# A nanobody against an M67 family peptidase

## The starting interface

The starting design was a nanobody (VHH) whose three binding loops and neighboring framework lay against an M67 family peptidase from a Schekmanbacteria bacterium. All structures and changes in binding described here were computed, and none was measured.

Target: MLSIPSSIYDKLIRQLKKEYPYEGCGALLGKDGRVTEIVEFTNIEKSPTSFQCDPYEQLTLLRRLEEEDIDLLCLYHSHPEGECKPSEKDIRLAQFNCYYLIVLLKNLSNPKAGLFSIKDGRYQEEKLVIE

Starting nanobody: QVKLEESGGGLVQAGGSLRLSCAASERNFNIVLMAWFRQAPGAEREFVAVIWVKPDKAYYADSVKGRFTISRDNAKVTVYLQMNNLKREDTAVYFCAVLVNPDPNSLGHYSFYWGQGTQVTVSS

A model of the two together, with the target as the first chain:
């Protein structure tokens, strides 16, 4: 289960809408399944069918986790089209033991969010709580 | 605990080449990425290059792009940095780093391991 404050969830949605029609991405940090901070990444590819979040920003975040008592709880990205679930590419490229939040922006006035775990080439739907 | 051993540093004339190596002591960790950083005297440690295991892709600092190549040996948990057309500005202690997921069943927990560093000195 992942719990996201509504204020952080709103920031996440605003960022992802601003990147549309390109995929946006970022990370959610916290402790014990409770999100306390959002880190937005820059998408350096600017493509609606693929994304490359800035690997230096990602490396910088991972370095910060080494120094601070905070955990990487979730990686998120948007799907401008398609379905609110991990793609085959998402599953293949998943390498972090964290939640994955997918936000479908097919209808910008009504974004859909799904939370997943990805392991052993498979995904499982997980409980998302917006507080 | 993962221990990293760097080698290949030394003195080289500007325009020359060096190849750095870094070998990990352990093989039973889920490697997320392998990287090189450098630090000149009195400066902050700065990013040089990283190779992500998934999707097995390399990225470089602008200052070294086109001159340096990072690569890895999957079987030996070894990362390399081929440095060509070296400049005086490349003089630094070079550190390898490895990010591992030591417990694939534990959410949100990762470990960085650092080498002791190897000196690269580029003379004019």
């Amino acid at each position: 289960m992942l719990s996201i404050p509504s204020s952080i969830y709103d920031k996440l949605i605003r960022q992802l809408k601003k990147e549309y029609p390109y995929e946006g991405c970022g990370a959610l940090l916290g402790k014990d399944g409770r999100v306390t901070e959002i880190v937005e990444f820059t998408n350096i590819e600017k493509s609606p069918t693929s994304f490359q979040c800035d690997p230096y920003e990602q490396l910088t975040l991972l370095r910060r986790l080494e120094e601070e008592d905070i955990d990487l709880l979730c990686l998120y990205h948007s799907h401008p089209e398609g379905e609110c679930k991990p793609s085959e590419k998402d599953i293949r490229l998943a390498q972090f033991n964290c939640y994955y939040l997918i936000v479908l922006l097919k209808n910008l006035s009504n974004p859909k969010a799904g939370l997943f775990s990805i392991k052993d080439g498979r995904y499982q739907e997980e409980k998302l709580v917006i507080e | 605990q993962v221990k990293l051993e760097e080698s290949g540093g030394g003195l080289v004339q500007a325009g020359g080449s060096l190849r750095l190596s870094c070998a990990a002591s352990e093989r039973n960790f889920n490697i997320v990425l392998m990287a090189w950083f450098r630090q000149a005297p009195g400066a902050e440690r700065e990013f040089v290059a990283v190779i992500w295991v998934k999707p097995d892709k390399a990225y470089y600092a602008d200052s070294v792009k086109g001159r340096f190549t990072i690569s890895r040996d999957n079987a030996k948990v070894t990362v390399y940095l081929q440095m060509n057309n070296l400049k005086r500005e490349d003089t630094a202690v070079y550190f390898c780093a490895v990010l591992v997921n030591p417990d694939p069943n534990s959410l949100g927990h990762y470990s960085f391991y650092w080498g002791q560093g190897t000196q690269v000195t580029v003379s004019s």

Numbering runs sequentially along each chain and follows no antibody scheme.

A target helix, from Pro55 to Glu66, met the nanobody's framework residues Phe37, Phe47 and Trp114, along with side chains from all three loops. A target loop, from Ala94 to Cys98, met CDR1 and CDR2 around Gln95 and formed hydrogen bonds with CDR3 at Asn97. Each round altered the nanobody and was compared with the working design, the best one up to that point.

## CDR3 along the target loop and helix

Round 1 introduced Leu107Arg, replacing a leucine that lay against the target's Asn97, Cys98 and Tyr99. Predicted affinity was essentially unchanged, and leucine stayed. The arginine gave up those contacts and only grazed the target's Asp71, apparently without forming a firm salt bridge.

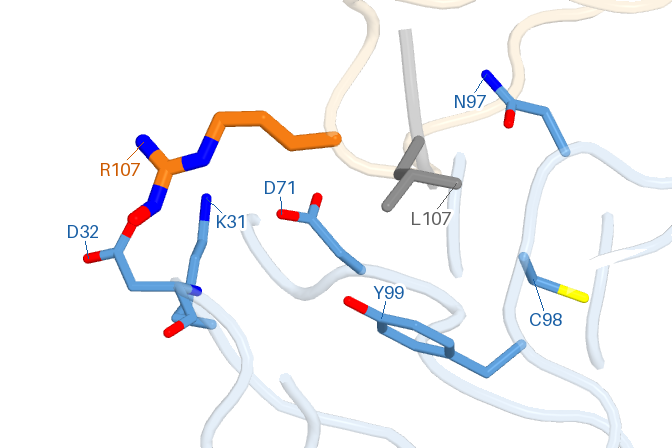
Leu107Arg near the target's Asp71, Asn97, Cys98 and Tyr99, with the old side chain gray, the new one orange and target residues blue. Only one of the repeated predictions is pictured each time, with dashes for its possible hydrogen bonds; the text follows the consensus of the predictions, so the two can differ.

In round 2, Phe112Trp enlarged a ring that rested on Leu59, Leu62, Arg63 and Glu66 of the target helix. The change was predicted to stabilize the complex and entered the working design. Tryptophan kept these neighbors and added a hydrogen bond to the backbone of Leu62. Its broader ring and indole NH, a donor that phenylalanine lacks, probably outweighed the loss of contacts from the nanobody's Phe37 to target Leu59 and Asn105 to target Lys119.

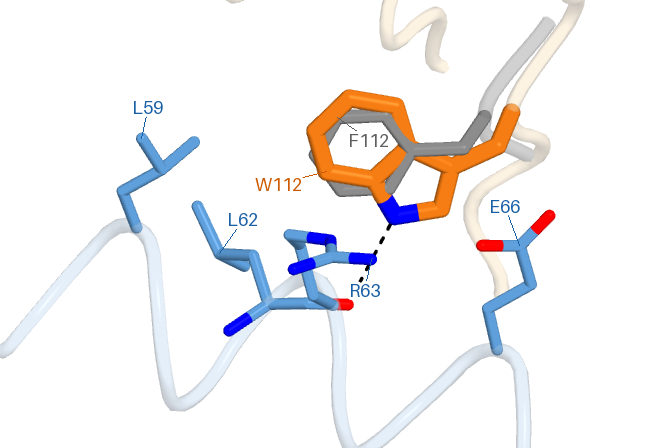
Phe112Trp beside the target's Leu59, Leu62, Arg63 and Glu66.

Round 3 combined Tyr110Leu/Trp112Leu. Tyr110 had touched the target's Phe96 and hydrogen-bonded to the Asn97 backbone, while Trp112 covered the helix. Predicted affinity was much lower, and the pair was dropped. The variant could not be placed reliably on the target. Losing both aromatic rings may have removed too much contact surface, but this round could not apportion the effect.

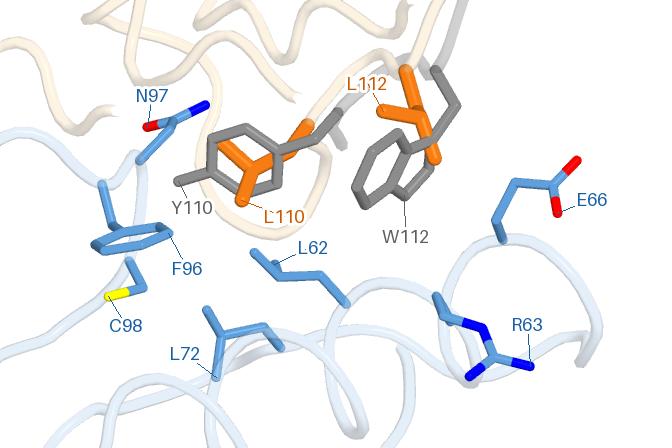
Tyr110Leu/Trp112Leu with the target's Leu62, Arg63, Glu66, Phe96 and Asn97.

## CDR1 and CDR2 around target Leu59 and Gln95

Leu33Tyr, in round 4, replaced a CDR1 leucine that touched the target's Leu59. It was predicted to destabilize the complex greatly and was set aside. Yet tyrosine reached the target's Leu59, Leu62 and Phe96 and hydrogen-bonded to Gln58, while the nanobody's Lys54 gained a bond to the target's Arg92 backbone. Against this, nanobody Trp52 lost target Leu62, and Trp114 lost its bond to target Glu66. The ring may have crowded the interface: new contacts need not mean a better fit.

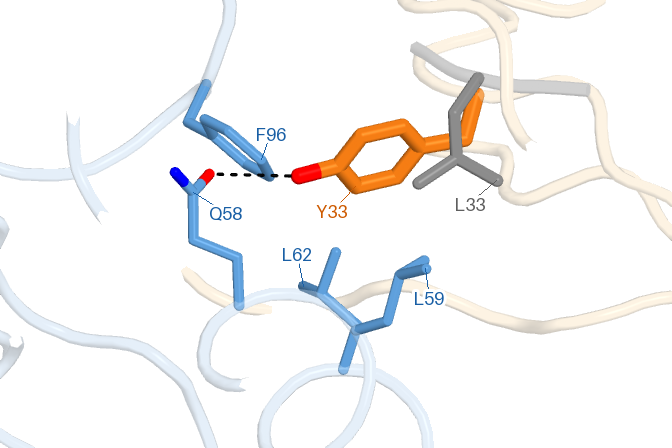
Leu33Tyr among the target's Gln58, Leu59, Leu62 and Phe96.

Round 5 shortened two side chains with Leu33Gly/Lys54Ala. Leu33 had rested on target Leu59. Lys54, in CDR2, had lain along target Leu93 and Gln95, hydrogen-bonding to the Ala94 backbone and, through its own backbone, to Gln95. The pair was expected to hurt badly and was not kept. Glycine made no lasting contact, alanine only brushed Leu93 and Gln95, and the bond from nanobody Trp114 to target Glu66 disappeared. The nanobody's Trp52 and Tyr59 picked up contacts, evidently too little to compensate.

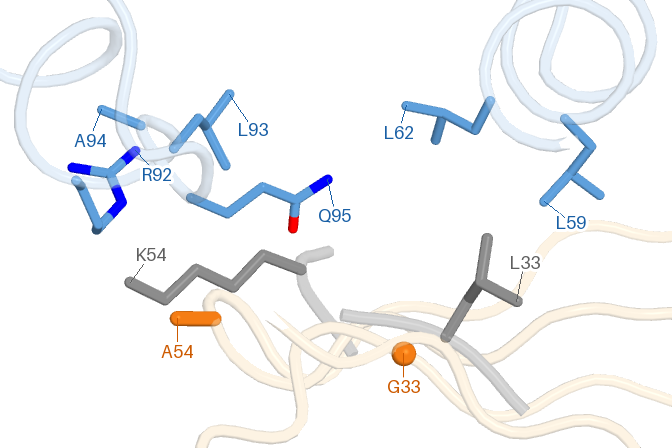
Leu33Gly/Lys54Ala near the target's Leu59, Leu93, Ala94 and Gln95.

Round 6 tried Leu33Phe/Lys54Leu at the same sites, facing target Leu59 and the stretch from Leu93 to Gln95. Predicted affinity was lower, so both original residues remained. Phenylalanine touched Leu59 and Leu62. Leucine kept the Gln95 contacts but lost Leu93 and the Ala94 bond, and nanobody Val32 slipped off Gln95. Either the ring's bulk or the missing lysine could have been responsible.

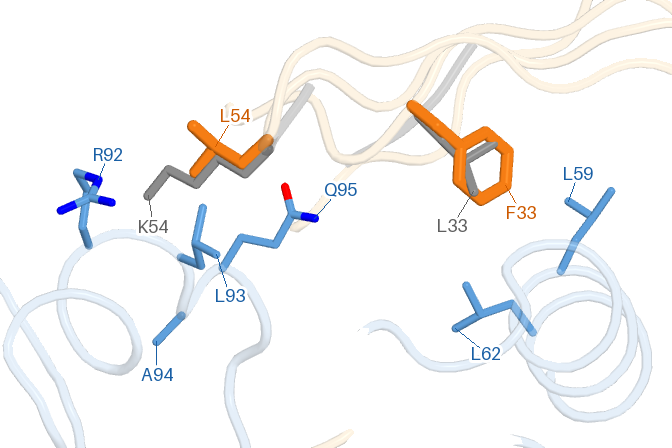
Leu33Phe/Lys54Leu near the target's Leu59, Leu62, Leu93, Ala94 and Gln95.

In round 7, Val32His replaced a CDR1 valine that touched the target's Gln95 and Phe96. The change was predicted to destabilize the complex and was discarded. Histidine retained only Gln95, suggesting that a flat, polar ring suited Phe96 less well than a branched hydrocarbon did.

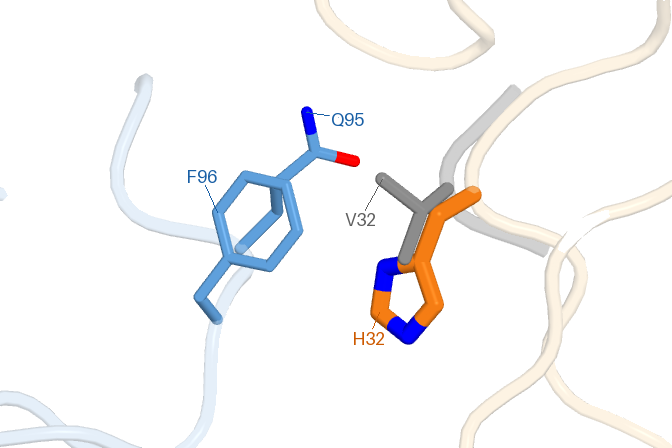
Val32His beside the target's Gln95 and Phe96.

Round 8 made Lys54Pro alone, removing the side chain that ran along target Leu93 and Gln95 and bonded to Ala94. This was expected to hurt, and lysine was retained. Proline still touched Gln95, but Leu93 and both hydrogen bonds were lost. Lacking a backbone NH and a long arm ending in an amino group, it probably could not engage the loop as lysine had.

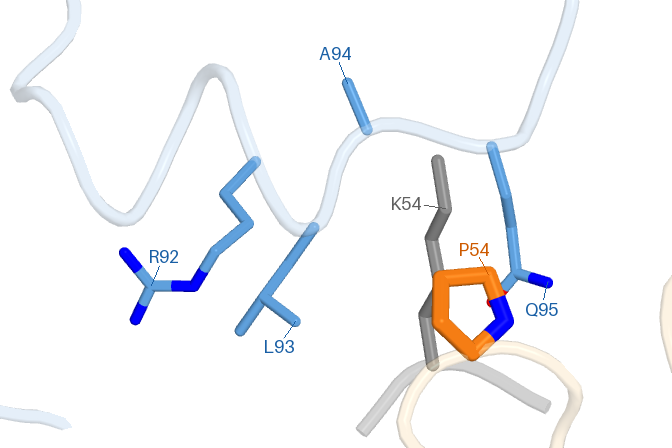
Lys54Pro beside the target's Leu93, Ala94 and Gln95.

## Around target Phe96 and Asn97

Round 9 paired Val32Ile/Tyr110Leu. Both old residues touched the target's Phe96, with valine also meeting Gln95 and tyrosine bonding to the Asn97 backbone. Predicted affinity was higher, and both changes joined Trp112 in the working design. Isoleucine kept valine's partners, while leucine kept Phe96 without the hydrogen bond. Branched hydrocarbons may have fitted that ring more snugly, though neither change could be credited alone. Since Leu110 was acceptable here, the loss of Trp112 became the likelier explanation for round 3.

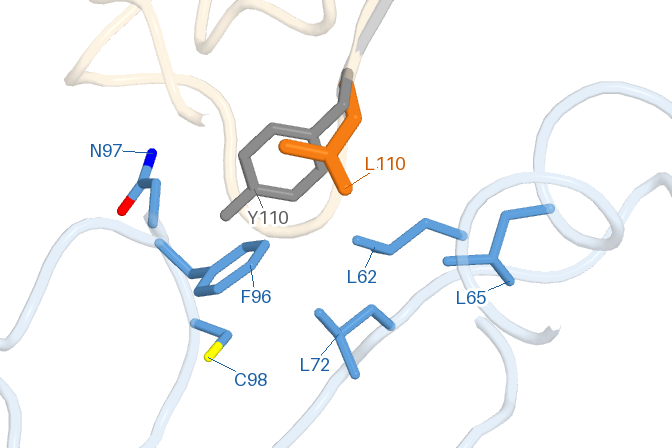
Tyr110Leu near the target's Phe96, Asn97 and Cys98.

Round 10 introduced Gly108Tyr at a CDR3 position whose only contact was a backbone-to-backbone hydrogen bond with target Asn97. It was predicted to stabilize the complex and was carried forward. The bond survived, and the ring settled against the target's Cys98 and the strand residues Asp71 and Leu73. It probably helped by covering unused surface from an already anchored backbone.

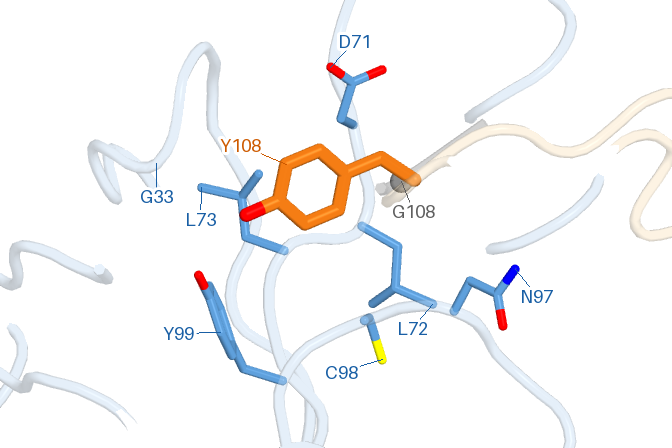
Gly108Tyr beside the target's Asp71, Leu73, Asn97 and Cys98.

Leu107Pro/Tyr108Gly, in round 11, removed that ring together with the adjacent leucine, which by then touched only target Cys98. Predicted affinity was lower, and the working design stood. Glycine kept the backbone bond, proline touched Asn97, and nanobody Tyr59 gained contact with target Tyr56. The lost coverage of Asp71, Leu73 and Cys98 was a plausible cause, to which both changes contributed.

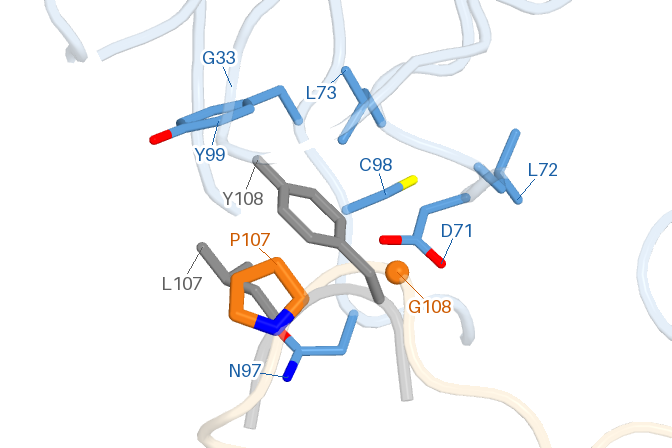
Leu107Pro/Tyr108Gly near the target's Asp71, Leu73, Asn97 and Cys98.

Round 12 made His109Lys at a CDR3 position with no persistent target contact. It was expected neither to help nor to hurt, and histidine stayed. Lysine also found no partner, which probably explained the indifference, although nanobody Leu107 regained contact with target Tyr99.

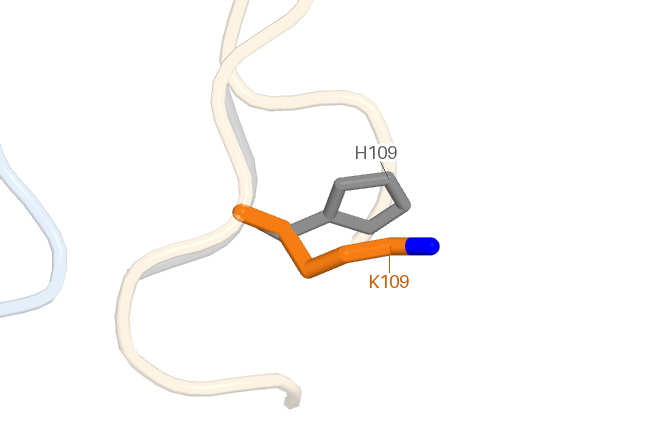
His109Lys, with no target residue close enough to be drawn.

Round 13 combined Asn101Asp/Leu107Gln in CDR3. The asparagine had only skimmed target Gln95, Phe96 and Asn97, while the leucine rested on Cys98. The pair was predicted to destabilize the complex and was dropped. Aspartate merely grazed Asn97, and glutamine lay against Asn97 in place of Cys98. The added charge or the lost nonpolar contact might have been responsible.

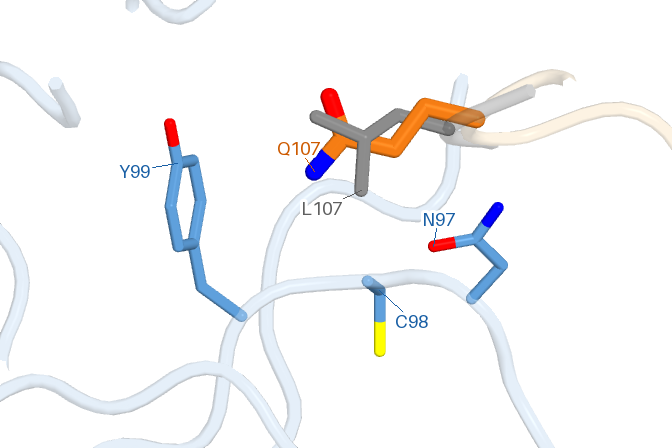
Leu107Gln near the target's Asn97, Cys98 and Tyr99.

In round 14, Leu107Pro alone replaced the leucine resting on target Cys98. Predicted affinity was lower, so leucine remained. Proline scarcely reached Asn97, and nanobody Tyr108 also lost Cys98. Because arginine had been tolerated here, albeit before Tyr108 was present, proline's rigid backbone may have mattered more than the missing leucine. This change could also account for some of the loss in round 11.

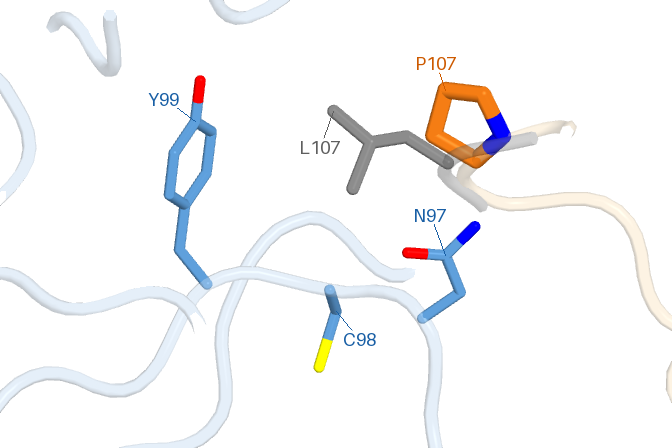
Leu107Pro near the target's Asn97, Cys98 and Tyr99.

## CDR1 against the target helix

Round 15 introduced Leu33Arg, replacing the leucine that contacted target Leu59. It was expected to hurt severely and was not adopted. No dependable binding arrangement emerged, so its contacts could not be read. A long, charged side chain was probably ill suited to the nonpolar surface around the target's Leu59, Leu62 and Phe96.

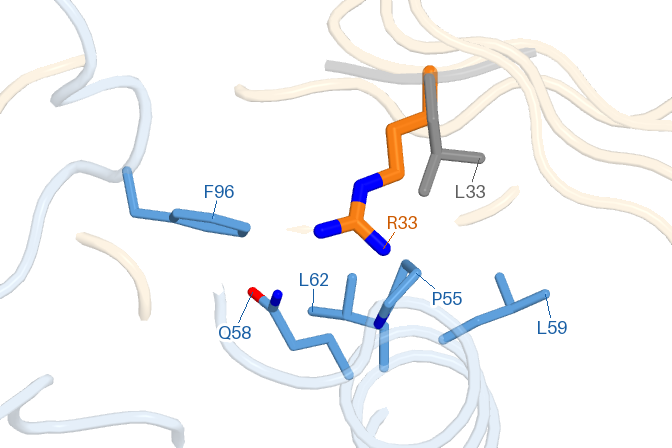
Leu33Arg overlaid on the working design's pose, near the target's Gln58, Leu59, Leu62 and Phe96.

## What the target favors

The best design, reached in round 10, carried Val32Ile/Gly108Tyr/Tyr110Leu/Phe112Trp. Its predicted affinity was much higher than that of the starting design, and its interface was modelled with confidence.

Final nanobody: QVKLEESGGGLVQAGGSLRLSCAASERNFNIILMAWFRQAPGAEREFVAVIWVKPDKAYYADSVKGRFTISRDNAKVTVYLQMNNLKREDTAVYFCAVLVNPDPNSLYHLSWYWGQGTQVTVSS

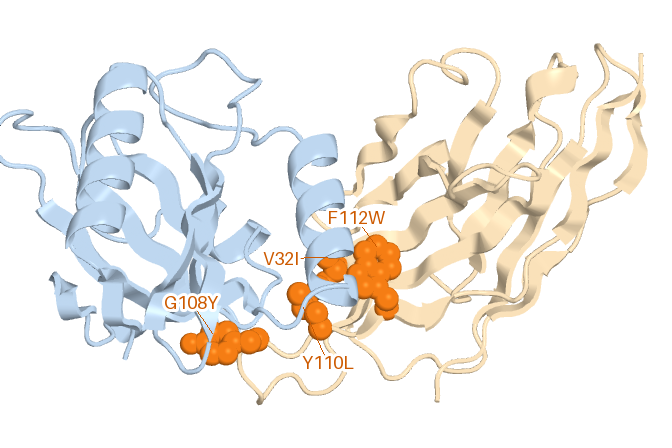
The final complex, with the target pale blue, the nanobody pale orange and side chains that differ from the start shown as orange spheres.

Against the target helix, the predictions favored tryptophan at nanobody position 112, covering the surface and bonding to the Leu62 backbone, and leucine at 33, facing Leu59. The nanobody's Phe37, Phe47, Trp52, Tyr59, Leu99 and Trp114 also supported this face but were never varied.

Along the target loop, the predictions favored lysine at nanobody position 54 for its reach and hydrogen bonds, and isoleucine at 32 together with leucine at 110 against Phe96. Tyrosine at 108 covered the target's Asp71, Leu73 and Cys98 while preserving the backbone bond to Asn97. Lysine at 109 offered no predicted gain.

The changes to avoid, by these predictions, were aromatic or charged residues at nanobody position 33, histidine at 32, proline at 54 or 107, and paired changes that stripped side-chain bulk from 33 and 54 or from 110 and 112.